Minibinder substitutions against a mannose-6-phosphate isomerase domain protein

The binder covered a surface made mostly of strands and loops on a bacterial mannose-6-phosphate isomerase type II C-terminal domain-containing protein. This surface combined exposed backbone and nonpolar side chains with a histidine and several charged residues.

Target sequence: MTHTLNREKVDRPWGSYESIGMGPGFQVKHIVVKPGASLSLQLHHHRSEHWVVVKGKAQIIVGHNTINLSVNESVYIAKETKHRLSNPEAVDLEIIEVQIGDYLEEDDIERFEDLYGRV

Starting binder, 90 residues: GMNPDDEAFLRRMYEEAQTADAEELERLFPERRRFRAENQERYSDRAQRAETDGDPRERRDASDAFYRFLGLEDLANEAIYTRFAELAAQ

This is the structural model for those sequences.
Amino acid sequence: MTHTLNREKVDRPWGSYESIGMGPGFQVKHIVVKPGASLSLQLHHHRSEHWVVVKGKAQIIVGHNTINLSVNESVYIAKETKHRLSNPEAVDLEIIEVQIGDYLEEDDIERFEDLYGRV
Amino acid sequence: GMNPDDEAFLRRMYEEAQTADAEELERLFPERRRFRAENQERYSDRAQRAETDGDPRERRDASDAFYRFLGLEDLANEAIYTRFAELAAQ
């Protein structure tokens, strides 16, 4: 499997993400979350995700559940399930995200930020 | 629904972060973390209980309150980290 990266690391205020591999029906991302930061609550219509913690500790929302994961622990996130990745610790959190589905484009995302500030 | 005091707190955090200097951000950041630590489980627990034992109205109300809490917290968190990045670029 070739990991020729055709994508740049994407920096965000909360950290960064980078696609590190892909093929038919899957994409693998490395996600880094700064201390105390979170990604937005989100949902995907066409893909499921597996998250494995490789450094640090994560607090994760999946549906109505709050789940805390340490290194080497993982979680499955089904399609159409609201989820959020957070770093409650004072060191970087790093996860490997495996996306599986028939449509893996970046526009398959629904966000739930309060409309008072953003859409 | 969501507790009005919690909503007001998160909106204040969002607004203050927009124009905060570095010293203000250093106070806002841990304050938001404490607020999440003190309050998020209450919303999550209510939504989980309502799924199991709640009537249809409470099930909807608890879920809406939880996701509204998370959405407002997301906005406040993003504003704080965006402001850190803006100040670092100066």

All structures and effects on binding described here came from computation, and none was measured in an experiment. Each mutant was compared with the baseline, meaning the best design up to that point.

Mutant 1. E51->H replaced a glutamate in binder helix 2 that lay against target H64 and hydrogen-bonded to it. The substitution was predicted to be harmless, and the baseline stayed as it was. The new histidine only grazed H64, and binder Q48 also lost its contacts there, which suggested that these interactions were dispensable.

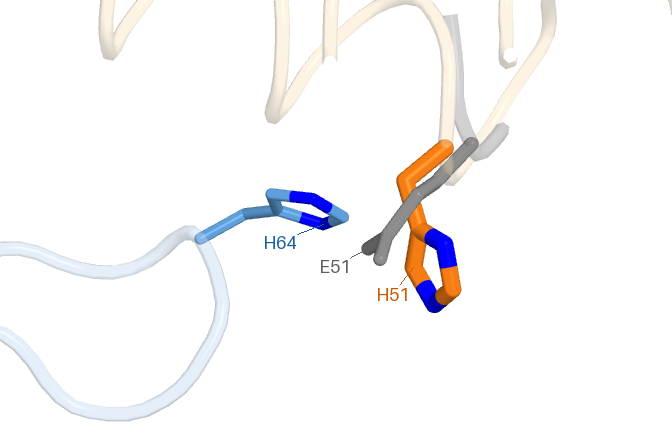
E51->H beside target H64, with the old side chain in gray, the new one in orange and the target in blue. The close-ups each come from a single predicted structure, whose polar contacts are dashed; the text counts only contacts that most of the models share.

Mutant 2. S63->N changed a serine in binder helix 3 that also hydrogen-bonded to target H64. The modelled interaction got weaker, so serine was kept. The mutant could not be placed reliably, but the longer asparagine may have fitted poorly beside the histidine.

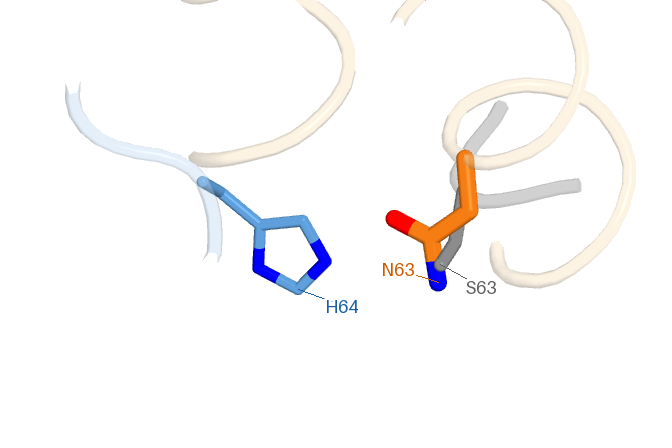
S63->N with target H64.

Mutant 3. Y67->S removed a helix 3 tyrosine that rested on target L41, H64 and K82 and hydrogen-bonded to H64 and the G63 backbone. This was a far poorer predicted binder and was dropped. Its position on the target was uncertain, though serine was presumably too small to fill the space left by the ring.

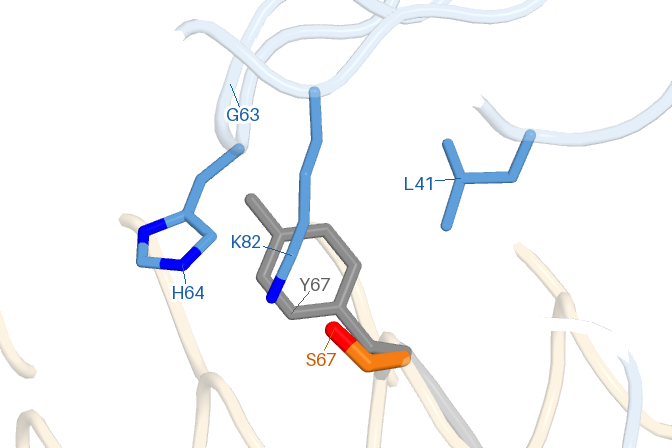
Y67->S laid onto the earlier design's pose, with target L41, G63, H64 and K82.

Mutant 4. Y67->I put a branched, nonpolar residue in place of the same tyrosine against target L41, H64 and K82. It was predicted to diminish binding and was not kept. No dependable structure emerged. The loss was smaller than with serine, perhaps because nonpolar bulk partly stood in for the ring.

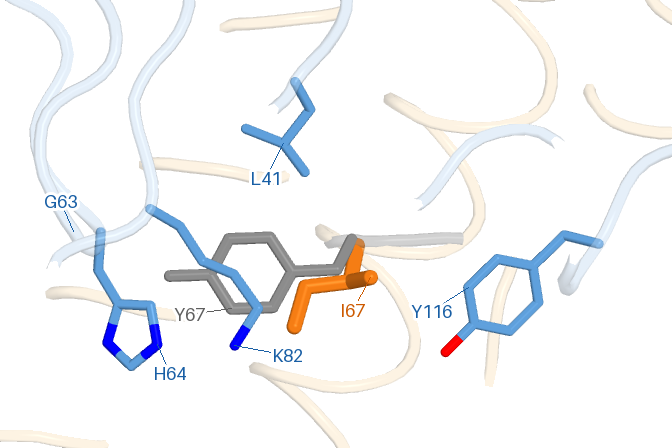
Y67->I with target L41, G63, H64, K82 and Y116.

Mutant 5. L70->K replaced a helix 3 leucine that sat against target L41 and I61. The modelled interaction became much weaker, and leucine stayed. The new contacts could not be established, but burying a charge against these nonpolar residues would probably be costly.

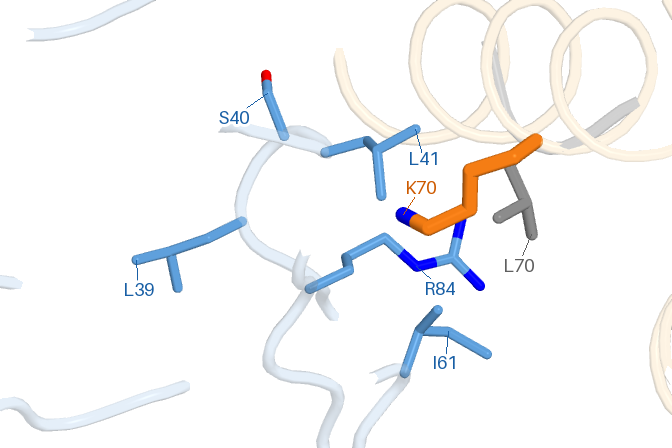
L70->K laid onto the earlier design's pose, with target L39, S40, L41, I61 and R84.

Mutant 6. Y67->E/Y81->W changed two helix 3 tyrosines. Y67 touched target L41, H64 and K82, while Y81 lay on target P13, K34, G36 and A37 and hydrogen-bonded to the P35 backbone. The pair was predicted to be very harmful and was discarded. There was no trustworthy pose. The earlier mutants made the loss of Y67 a plausible cause, but the effect of tryptophan could not be separated.

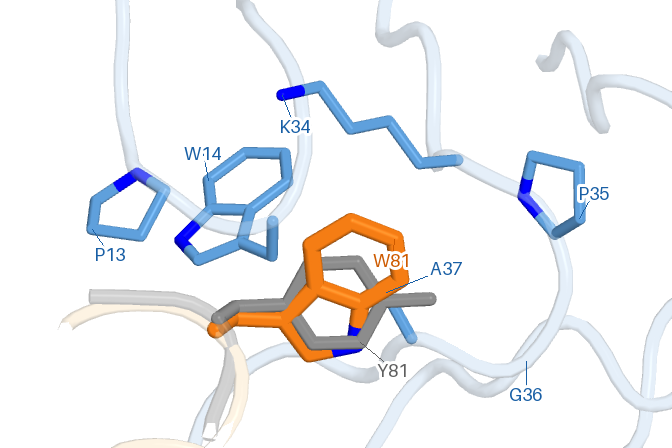
Y81->W with target P13, W14 and K34 through A37.

Mutant 7. F29->Y/S44->T altered helix 2, where F29 touched target G36 and S44 hydrogen-bonded to target T66 and the H64 backbone. Predicted binding was about the same, and neither substitution was adopted. Tyrosine bonded to the backbone of target P35, whereas threonine only brushed H64 and T66. A gain may have offset a loss, or both may have mattered little.

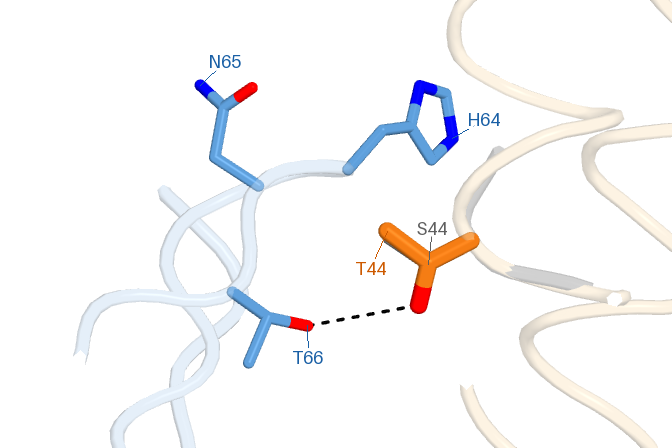
S44->T with target H64, N65 and T66.

Mutant 8. A47->T enlarged a helix 2 alanine that touched target H64. The change was predicted to be harmless but offered no advantage, so alanine remained. Threonine still met H64, while binder Q48 and E51 no longer packed against it. The site apparently had room for a slightly larger residue.

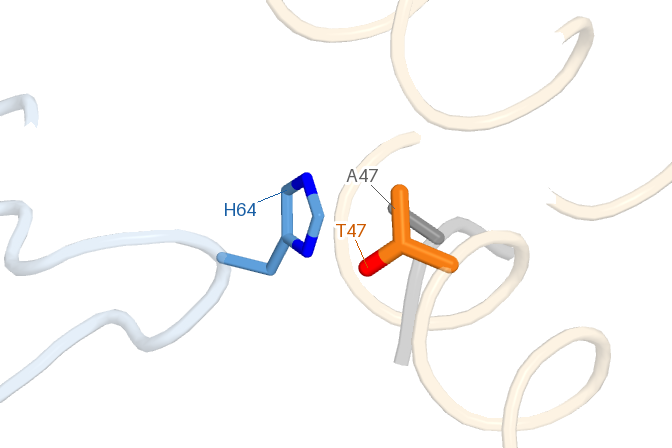
A47->T with target H64.

Mutant 9. R36->N/Y67->N replaced a helix 2 arginine that hydrogen-bonded to target S38 and S86, along with the tyrosine on target L41, H64 and K82. Together they were predicted to diminish binding greatly, and both were dropped. The complex could not be modelled with confidence. Lost packing at binder position 67 was again a likely contributor, although neither substitution was tested alone.

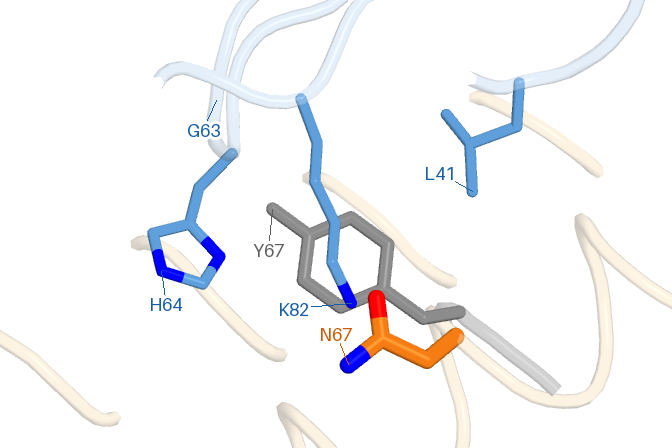
Y67->N with target L41, G63, H64 and K82.

Mutant 10. R32->Y exchanged a helix 2 arginine that hydrogen-bonded to the backbone of target G36. The mutant was a far better predicted binder and became the baseline. The new tyrosine made no consistent contact with the target, while binder Y81 gained a bond to the G36 backbone. These contacts did not readily explain so large a gain. Removing a positive charge from an arginine-rich stretch of the binder may have helped.

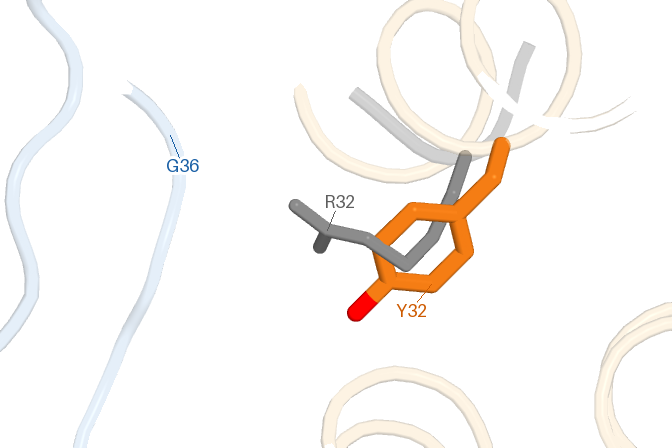
R32->Y with target G36.

Mutant 11. Q48->L/Y81->M changed both contacting helices. Q48 touched target H64 and N65 and bonded to the H64 backbone, while Y81 rested on target P13, G36 and A37 and bonded to the backbone from P35 to A37. The pair was predicted to boost binding and was carried forward. Leucine kept the packing on H64 and N65, and methionine lay on P13, K34 and A37. Binder N77 gained a bond to the target G36 backbone, while binder Y67 lost its bond to H64. Nonpolar packing seemed sufficient at both substituted sites, but neither change could be credited alone.

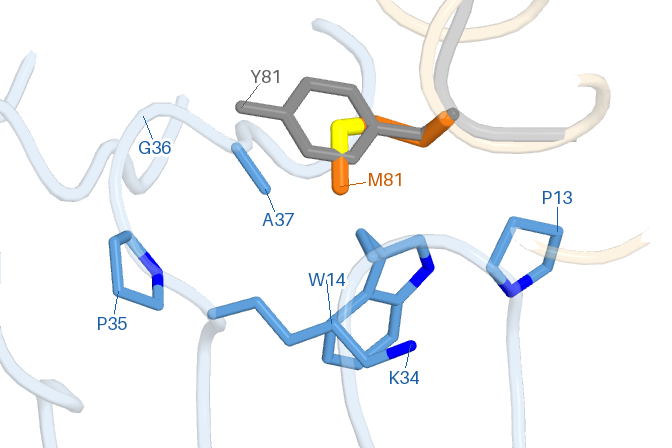
Y81->M with target P13, W14 and K34 through A37.

Mutant 12. R36->I/R68->K replaced two binder arginines. R36 bonded to target S38 and S86 near the like-charged R84, and R68 in helix 3 touched target Y116. The modelled interaction was essentially unchanged, and the baseline stood. Lysine still touched Y116, but isoleucine had no lasting target contact, and binder S44 lost its hydrogen bonds. Relief of charge repulsion may have balanced the lost bonds.

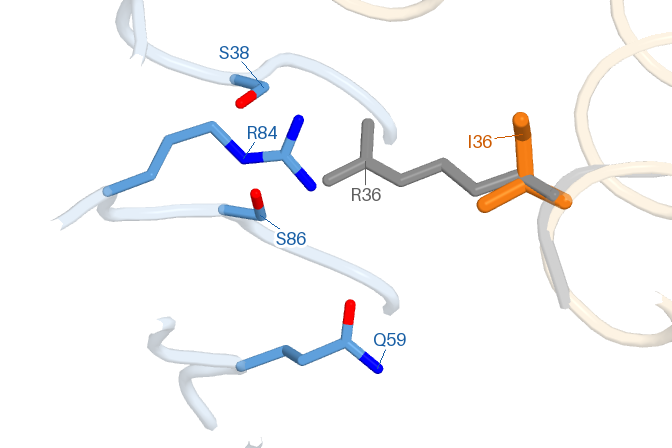
R36->I with target S38, Q59, R84 and S86.

Mutant 13. Y32->K put a positive charge back at a binder position where tyrosine had no regular target partner. It was predicted to be harmful, so tyrosine was retained. Lysine did not engage the target either. Binder R33 and S44 lost hydrogen bonds, although Y67 regained its bond to target H64. With both arginine and lysine behind tyrosine, an indirect penalty for positive charge here was plausible.

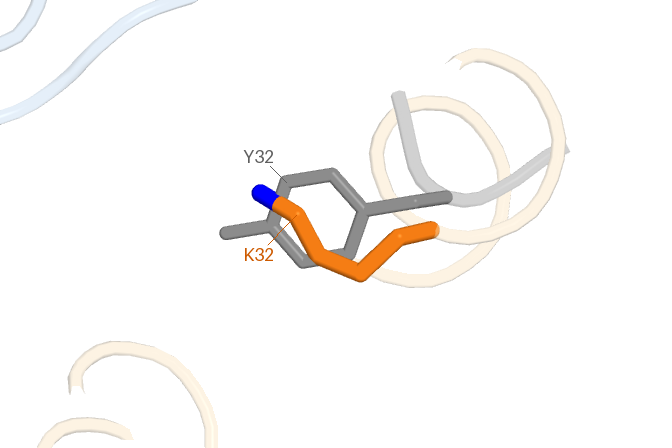
Y32->K, with no target residue close enough to be drawn.

Mutant 14. Q40->T shortened a helix 2 glutamine that hydrogen-bonded to target Q59 and R84. The modelled interaction got stronger, making this the new baseline. Threonine only skimmed target Q59, I61 and T66, but binder E41 now leaned on T66 and binder S44 bonded to its backbone. Binder R36 was no longer close to target R84 and traded its S86 bond for one to the G36 backbone. The smaller residue may have let the helix settle more favorably.

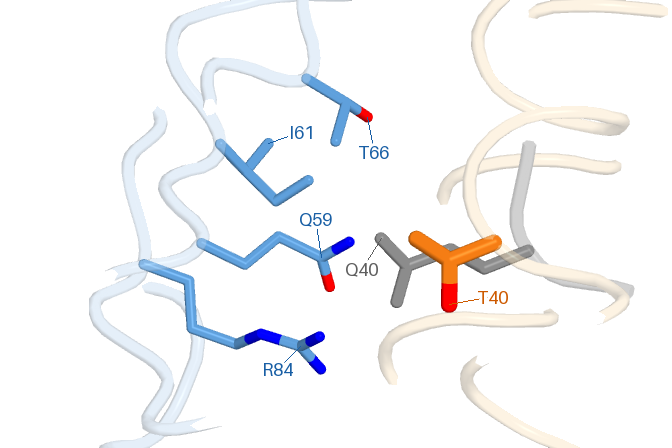
Q40->T with target Q59, I61, T66 and R84.

Mutant 15. L70->F/M81->F introduced two rings into helix 3, where L70 touched target L41 and I61, and M81 touched target P13 and A37. The result was a poorer predicted binder and was set aside. F70 met target I61 and R84 but lost L41, while F81 added target K34 and G36. Like charges also drew together, binder R36 with target R84 and binder D74 with target E113. The added bulk may have shifted the fit, with either ring potentially responsible.

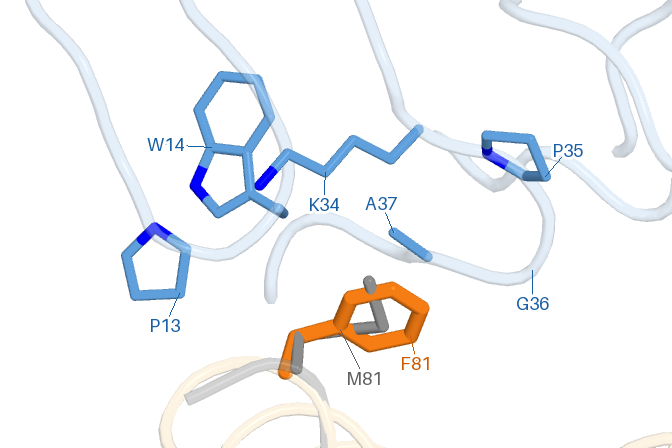
M81->F with target P13, W14 and K34 through A37.

Mutant 16. Y67->L replaced the binder tyrosine that lay on target L41, H64 and K82 and bonded to the G63 backbone. The substitution was predicted to diminish binding and was not adopted. Leucine touched target K82 and F112 but missed L41, G63 and H64, and binder S44 lost its bonds to the target backbone. As with isoleucine, nonpolar bulk seemed unable to replace the reach and hydroxyl of tyrosine.

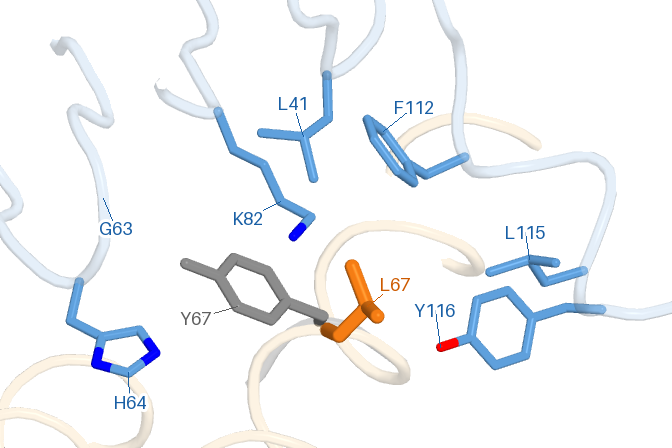
Y67->L with target residues including L41, G63, H64, K82 and F112.

The best design overall was mutant 14, which carried R32->Y/Q40->T/Q48->L/Y81->M. It was a far better predicted binder than the starting design, and its interface was modelled with confidence.

Final sequence: GMNPDDEAFLRRMYEEAQTADAEELERLFPEYRRFRAENTERYSDRALRAETDGDPRERRDASDAFYRFLGLEDLANEAIMTRFAELAAQ

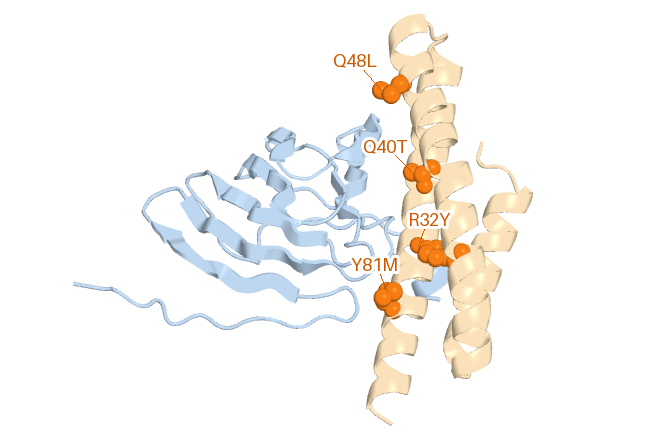
The whole final complex, with the target in pale blue, the binder in pale orange and the side chains that differ from the start as orange spheres.

For this target, the predictions favored a helix 3 core with tyrosine at binder position 67 and leucine at 70, which together with F66 covered target L41, I61, H64 and K82. Serine was preferred to asparagine at binder position 63, where it bonded to H64. Binder E73 and D74 formed salt bridges with target R84, and binder N77 bonded to the target backbone, although these three were never varied.

Around that core, the predictions favored tyrosine at binder position 32, a compact threonine at 40, and nonpolar leucine and methionine, tested together, at 48 and 81. Positions 29, 36, 44, 47, 51 and 68 tolerated the substitutions tried. The changes to avoid were replacing Y67, placing a positive charge at 32 or 70, and introducing phenylalanine at both 70 and 81.